The target is the bacterial Trp repressor.

Target sequence: MTMDRDLLENISSINDLDELASFFDEIMTPGEVADLSLRWKLLIDLQSGMTQRKIAEKYGISLCKITRGSKILKKRDSVVKKILTRKSMDDP

Starting nanobody, numbered sequentially along its chain: QVQLQESGGGLVQPGGSLRLSCAASGSIDDSYSMGWYRQAPGKQREPVAISLSEDDSFYAEPVKGRFTISRDNAQNKVYLQMNSLKPEDTAVYYCWLVDYDVMSSSWGQGTQVTVSS

Backbone model:
């Protein structure tokens, strides 16, 4: 299942960060927002070379959630990996 | 854990060229990110060039157009071709690798590059 194209188009049209944050806060539950935010933080920590065990301790979460992040970064053409690599080059 | 060994550093005049090599102790493939970082005296280590695969590479802004990273997965090596060298490129250059299967990174011991007239 892929994300609805109309939803993607509307998200991509929002340029103001406060407005975008409000959009997600309105359409998602607080638990969904927390899960998405945590996934992003896990991906940053994984890309930086932090071990899966240290990440599990840092956030108090299962290795299952962390293994999902590792699979995303392992993918050869991962968009997330490219974004995070560019970020590390721009803000060392 | 993969071990890394750099070579090819040295003293060079401004405008000159050097080619750094890094040999990895084990088989590598496109599931490894590999690259080069550098650390100048009194400064923090910074990324220079990162190869996500044989076909996908990223460069720090100060080196774009002058440095070229390449990798040879069959020979377990990564290279950094450094052209049009400037005194500000003077640093210890470190080979770097990330194994995404175990989320572990490896660093070489470094090779000194000095650009001075």
């Amino acid at each position: 299942m892929t994300m609805d194209r109309d939803l993607l188009e509307n998200i991509s049209s929002i340029n103001d960060l406060d407005e975008l944050a409000s959009f997600f806060d309105e359409i998602m539950t607080p638990g969904e927002v927390a899960d998405l935010s945590l996934r992003w933080k896990l991906l940053i920590d994984l890309q930086s070379g932090m071990t899966q065990r240290k990440i599990a301790e840092k956030y108090g979460i299962s290795l299952c959630k962390i293994t999902r992040g590792s699979k995303i970064l392992k993918k050869r053409d991962s968009v997330v990996k490219k974004i995070l690599t560019r970020k590390s080059m721009d803000d060392p | 854990q993969v071990q890394l060994q750099e070579s090819g550093g040295g003293l060079v005049q401004p405008g000159g060229s050097l080619r750094l090599s890094c040999a990895a102790s084990g088989s590598i493939d496109d599931s490894y990110s590999m690259g080069w970082y550098r650390q100048a005296p009194g400064k923090q280590r910074e990324p220079v060039a990162i190869s996500l695969s044989e076909d996908d590479s990223f460069y720090a802004e100060p080196v774009k157009g002058r440095f070229t990273i390449s990798r040879d997965n069959a020979q377990n090596k990564v290279y950094l071709q450094m052209n049009s060298l400037k005194p500000e490129d003077t640093a210890v250059y470190y080979c770097w690798l990330v194994d995404y299967d175990v989320m572990s990174s490896s660093w070489g011991q470094g090779t000194q590059v000095t650009v001075s007239s």

Every complex described here is a computed model, and every binding outcome is a prediction drawn from those models rather than a measurement.

Under D29S, the predicted affinity of the binder does not move. Position 29 lies in CDR1, and neither aspartate nor serine keeps a steady contact with the target, so the charge there seems dispensable. The starting sequence remains the best design so far.

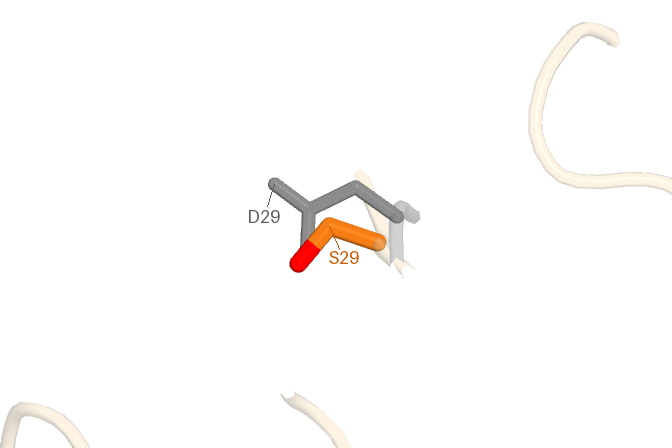
D29S, with the old side chain in gray and the new in orange; target residues, blue in the close-ups, are too distant to appear here. These views use one predicted model apiece and draw its polar contacts as dashes; some don't hold up in repeat predictions, and the text doesn't count them.

The modeled complex suggests that S57A does not change binding. This CDR2 residue has no lasting contact with the target before or after losing its hydroxyl. The edit is not kept.

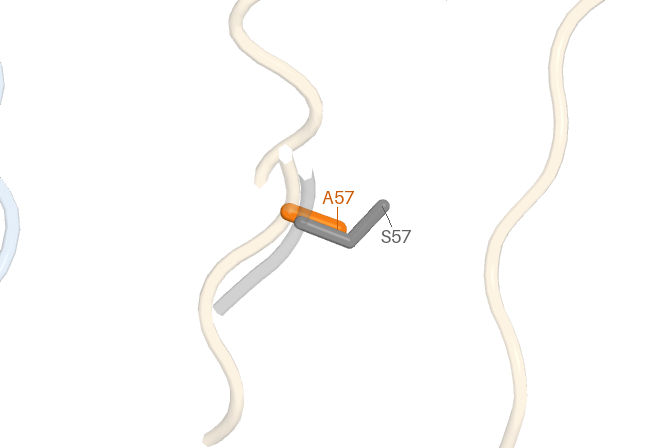
S57A, with no target residue near enough to draw.

The D30E+I50T+Y100R mutant is predicted to bind less tightly than the starting design. Each edit disturbs a working contact. D30 in CDR1 forms a salt bridge with target R76, and I50 in CDR2 rests against target T85 and M89. Y100 in CDR3 hydrogen-bonds to target Q47 and lies against L73, K74 and K81. The mutant has no reliable placement on the target, so we cannot read its new contacts or blame one edit. All three are dropped.

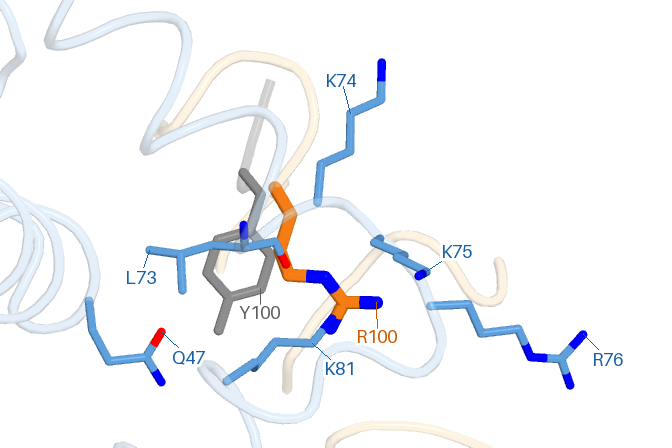
Y100R laid onto the earlier design's pose, among target Q47, L73, K74, R76 and K81.

The F58A mutant's predicted binding falls short of the best design so far. The phenylalanine, in CDR2, covers target K82, T85 and R86. Lysine and arginine have long hydrocarbon stems beneath their charged tips, and these offer a surface for nonpolar packing. Alanine is probably too small to cover it, and the model finds no dependable pose. F58 stays.

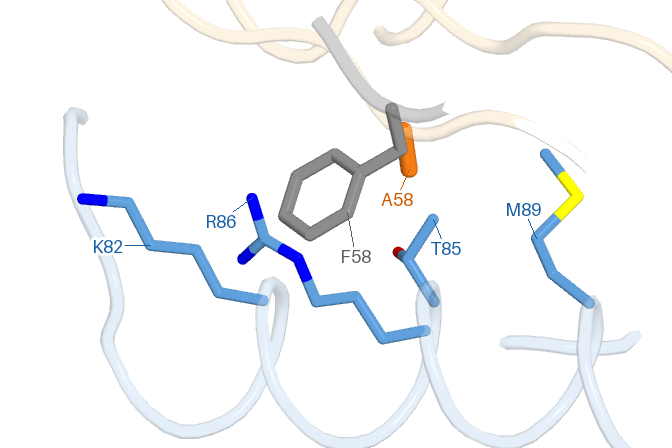
F58A beside target K82, T85, R86 and M89.

Under S53N, predicted affinity moves upward. The serine, in CDR2, has no steady contact, whereas asparagine lies against target R76 and hydrogen-bonds to its backbone. R76 sits in a loop, where backbone groups are more available than within a helix, and the longer amide side chain appears to reach one. Binder S31 also gains contact with target K74. This mutant becomes the best design so far.

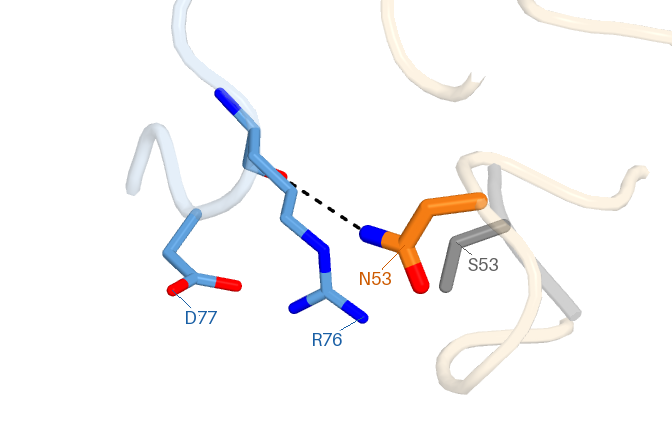
S53N near target R76 and D77.

The modeled complex suggests that I50L loosens binding relative to the S53N design. Isoleucine touches both T85 and M89 on a target helix, but leucine retains only M89. The two side chains are isomers, so shape is the likely issue: isoleucine branches closer to the backbone, which may put its bulk where T85 can meet it. I50 is retained.

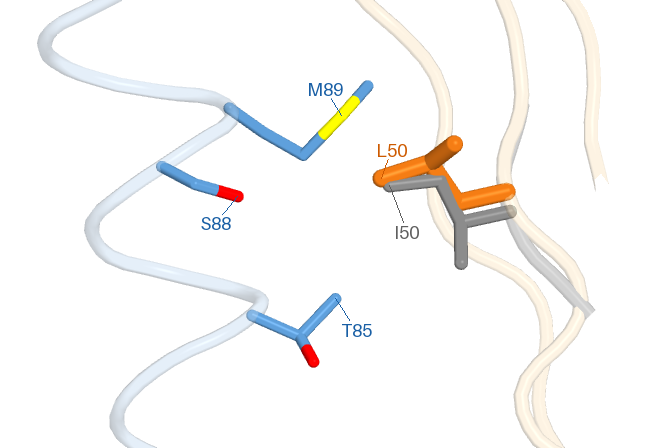
I50L beside target T85, S88 and M89.

The I50H+L52W+N53E mutant is predicted to bind far less tightly than the best design so far. In the parent, I50 meets target T85 and M89, L52 meets target K81, K82 and T85, and N53 bonds to the target's R76 backbone. The edits bring a polar ring, a bulky ring and a negative charge into this short stretch of CDR2. No trustworthy pose emerges, so their effects cannot be separated, and none is kept.

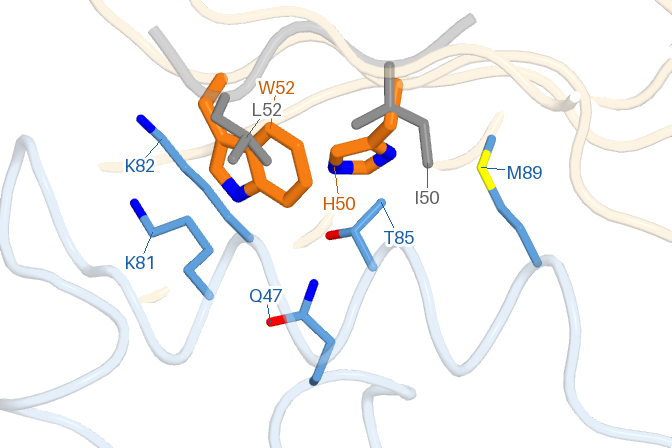
L52W and I50H near target Q47, K81, K82, T85 and M89.

The N53T mutant underperforms the best design so far in predicted binding. Threonine still touches target R76, but the backbone hydrogen bond is gone. Its hydroxyl, like that of the original serine, may sit too close to the binder's main chain to reach. N53 stays.

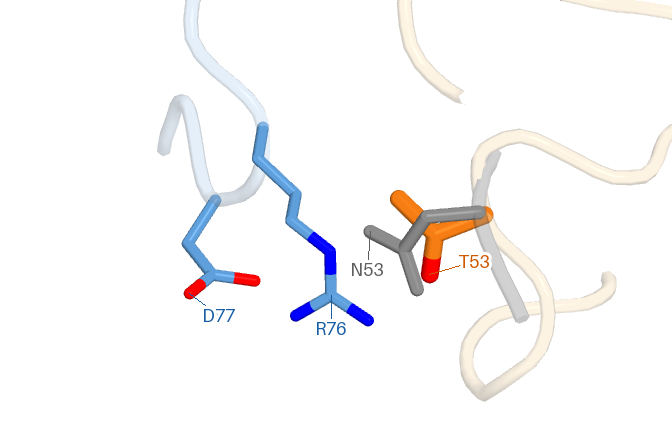
N53T near target R76 and D77.

Under N53Y, predicted affinity moves downward. Tyrosine only grazes target R76 and D77 and does not replace the backbone bond. Binder D55 also loses its salt bridge with target R76, and the easing of a like-charge approach between binder D56 and target D77 apparently does not compensate. Taken with serine and threonine, this suggests that position 53 needs a polar group at a particular distance. The asparagine is kept.

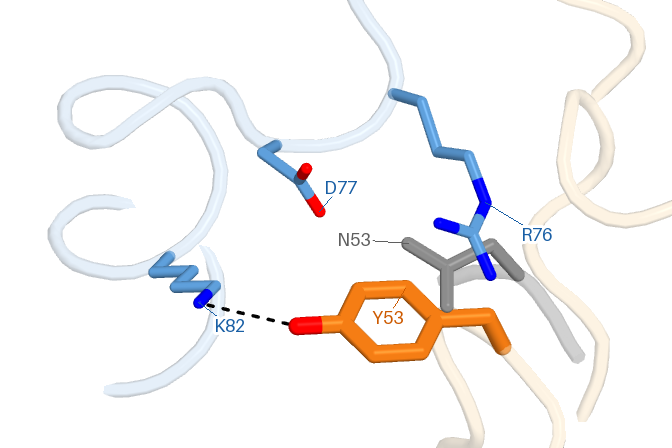
N53Y near target R76, D77 and K82.

Modeling suggests that S31D+N53D+Y100K greatly loosens binding. Before the edits, binder S31 touches target K74, N53 bonds to the target's R76 backbone, and Y100 spans target Q47, L73, K74 and K81. Aspartate resembles asparagine in shape but has no amide hydrogen to donate, and lysine at 100 could face repulsion from the target's lysines. These are only possibilities, since the mutant has no reliable pose. The S53N design stands.

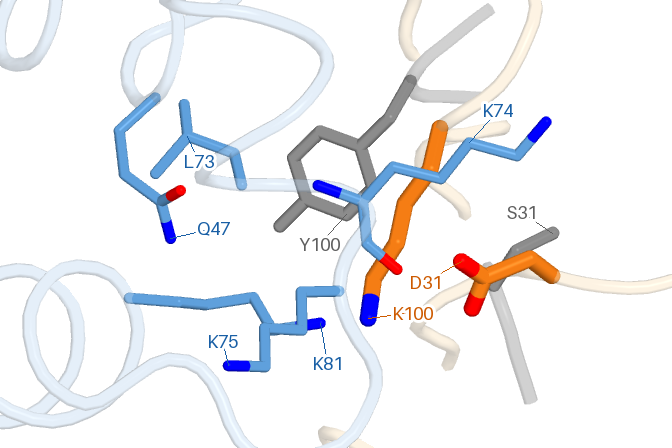
Y100K and S31D laid onto the earlier design's pose, near target Q47, L73, K74 and K81.

The S31N+Y59F+Y100E mutant is predicted to bind much less tightly than the best design so far. It alters the CDR1 residue touching target K74 and again removes the CDR3 tyrosine. Binder Y59, in CDR2, hydrogen-bonds to target R86 through its backbone, which phenylalanine could in principle still do. The model cannot place this mutant with confidence, and the edits are dropped. Every mutant so far lacking Y100 is predicted to bind worse, although each carries other edits too.

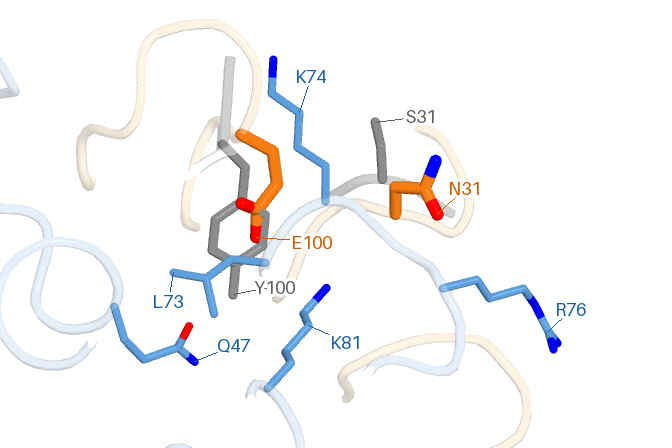
Y100E and S31N near target Q47, L73, K74, R76 and K81.

The M103K mutant's predicted binding parallels the best design so far. Methionine, in CDR3, touches target L46, Q52 and S70, while lysine keeps only Q52. Losing contacts at no evident cost suggests that this position contributes little. The edit is not carried forward.

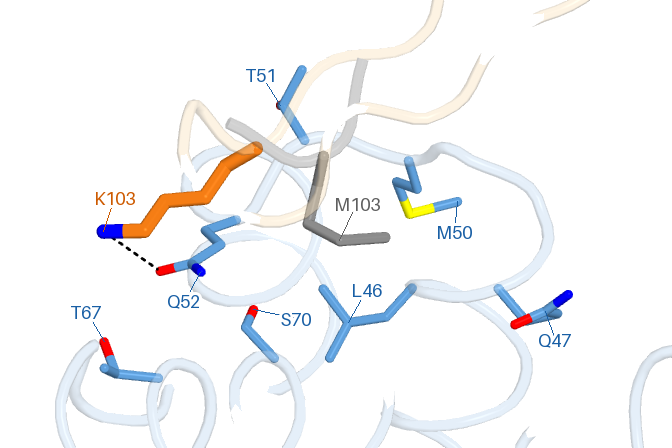
M103K near target L46, Q52 and S70.

Under V98R, the binder's predicted affinity rises. Valine at this CDR3 position has no steady hold on the target, but arginine hydrogen-bonds to the backbone of target L46. Its length and its hydrogen-bond donors suit reaching a backbone carbonyl. Binder S31 loses contact with target K74, and binder M103 with target Q52, yet the new bond seems to outweigh both losses. The best design so far now carries S53N+V98R.

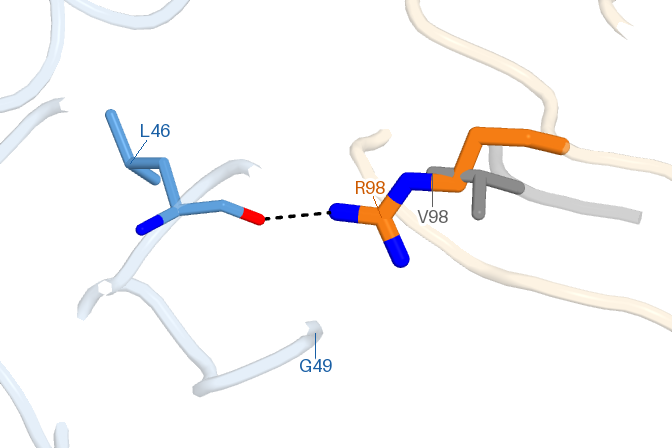
V98R near target L46 and G49.

The modeled complex suggests that Y100D weakens binding relative to that design. Aspartate forms a salt bridge with target K81, but gives up the tyrosine's hydrogen bond to target Q47 and its packing against Q47, L73, K74 and K81. Binder R98 also loses its bond to target L46, and binder M103 leaves target S70. A salt bridge appears a poor exchange for a ring that covers a broad patch and may steady the rest of CDR3. Y100 stays.

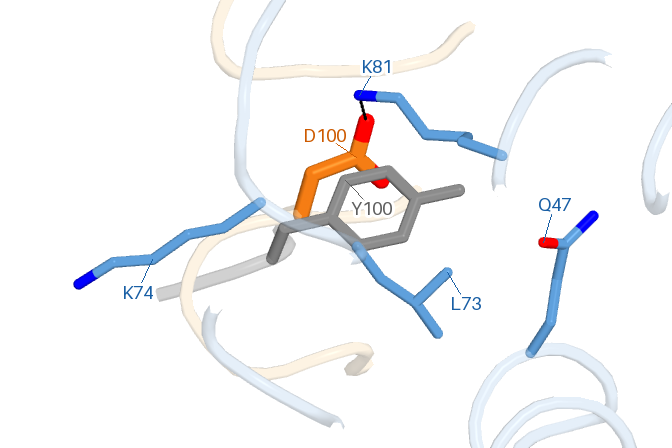
Y100D among target Q47, L73, K74 and K81.

The E54S mutant is predicted to bind about as tightly as the best design so far. Glutamate and serine at this CDR2 position both merely brush target R76. An acid near an arginine seems to add little unless the two actually pair. The edit is not kept.

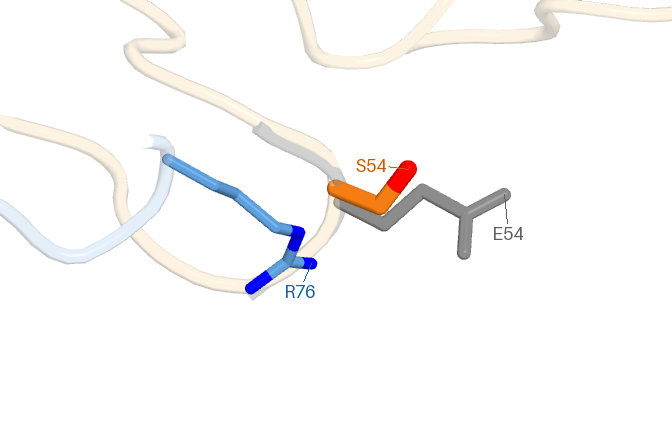
E54S near target R76.

In predicted binding, the F58W mutant falls far behind the best design so far. Tryptophan still meets target K82 and R86 but loses T85, so the larger ring may fit poorly along the helix. That modest change in contacts does not fully explain so large a drop. With alanine also disfavored, fit seems to matter more than sheer bulk. The edit is dropped.

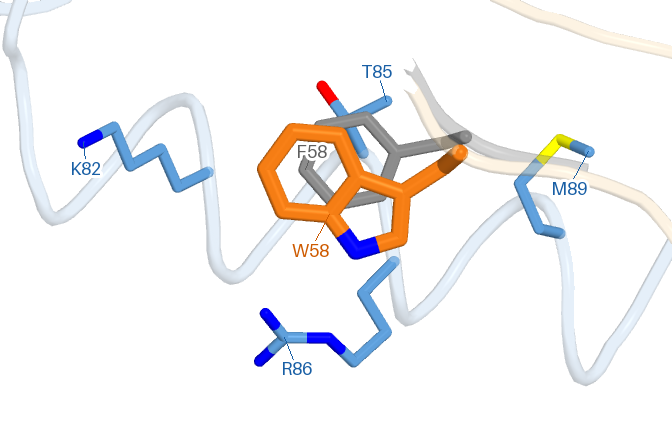
F58W beside target K82, T85, R86 and M89.

Under S33V, predicted affinity declines. Either residue at this CDR1 position only skims target K81. Elsewhere, binder R98 gains a hydrogen bond to the backbone of target Q47, and binder M103 loses target S70. These shifts do not clearly account for the outcome. S33 stays.

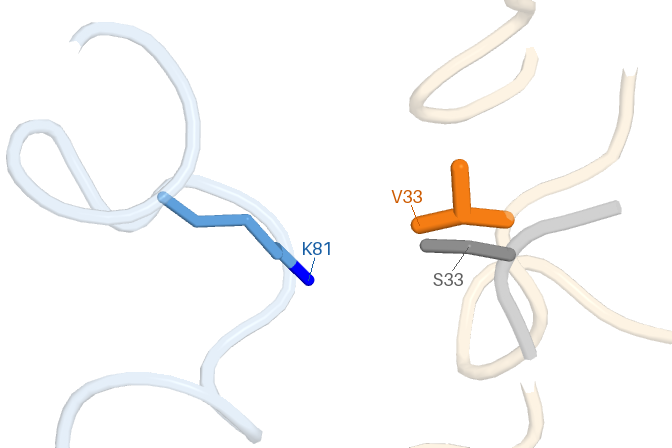
S33V near target K81.

The modeled complex suggests that Y100R, this time alone, loosens binding sharply. Arginine bonds to the backbone of target K74 and lies against K74 and R76, abandoning the tyrosine's contacts with Q47, L73 and K81. Binder R98 gains a bond to the target's Q47 backbone, and binder M103 picks up target L73 and K74, but these do not rescue it. Since both an acid and a base do worse at 100, losing the tyrosine's fit is the likely shared cause, and placing a positive charge among basic residues may add to the cost. The edit is not kept.

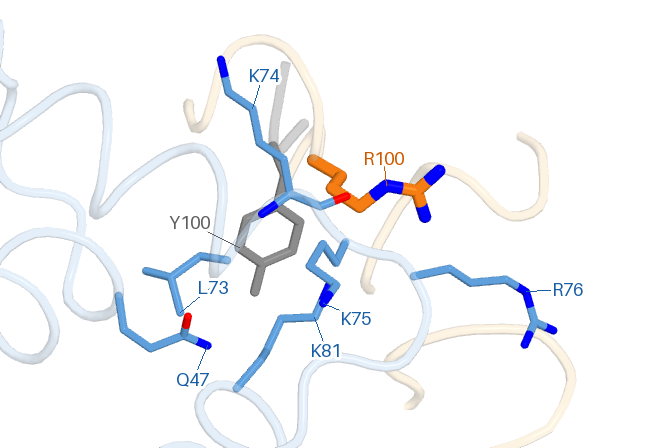
Y100R among target Q47, L73, K74, R76 and K81.

The D29S+F58M+S104E mutant is predicted to bind more tightly than the best design so far. Methionine at 58 keeps the contacts with target K82, T85 and R86 and adds M89, perhaps because a flexible chain follows the helix more closely than a ring can. Position 29 in CDR1 and position 104 in CDR3 have no steady target contact before or after, while binder S31 gains a backbone hydrogen bond to target K81. F58M is a plausible contributor, especially as D29S alone made no predicted difference earlier, but no mutant isolates it. All three edits are kept.

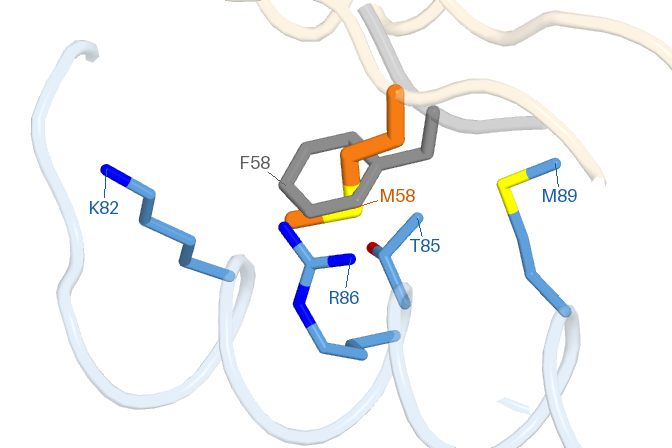
F58M beside target K82, T85, R86 and M89.

The best design overall therefore carries D29S+S53N+F58M+V98R+S104E. It is predicted to bind far better than the starting nanobody, with moderate confidence in the modeled interface.

Final sequence: QVQLQESGGGLVQPGGSLRLSCAASGSISDSYSMGWYRQAPGKQREPVAISLNEDDSMYAEPVKGRFTISRDNAQNKVYLQMNSLKPEDTAVYYCWLRDYDVMESSWGQGTQVTVSS

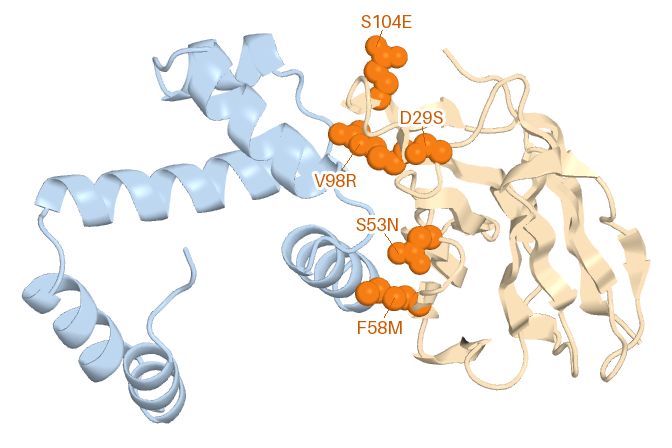
The final complex, with the target in pale blue, the binder in pale orange and the side chains that differ from the start as orange spheres.

The predictions favor a binder that covers this basic surface with well-fitted side chains and bonds to the target's backbone. Against the target helix running from K81 to M89, they favor medium-sized nonpolar residues: isoleucine at binder position 50, leucine at 52 (never varied alone), and methionine or phenylalanine at 58. In CDR3, they favor tyrosine at 100, spanning target Q47, L73, K74 and K81. Asparagine at 53 and arginine at 98 each improve predicted binding on their own, reaching the backbone of target R76 and L46 respectively. Binder D30 and D55 form salt bridges with target R76, and binder D101 with target K74, although their separate contributions are untested.

Binder positions 29, 54, 57 and 103 tolerate the substitutions tried. The predictions disfavor a charged residue in place of Y100, alanine or tryptophan at 58, leucine at 50, valine at 33, and residues at 53 that miss the backbone bond.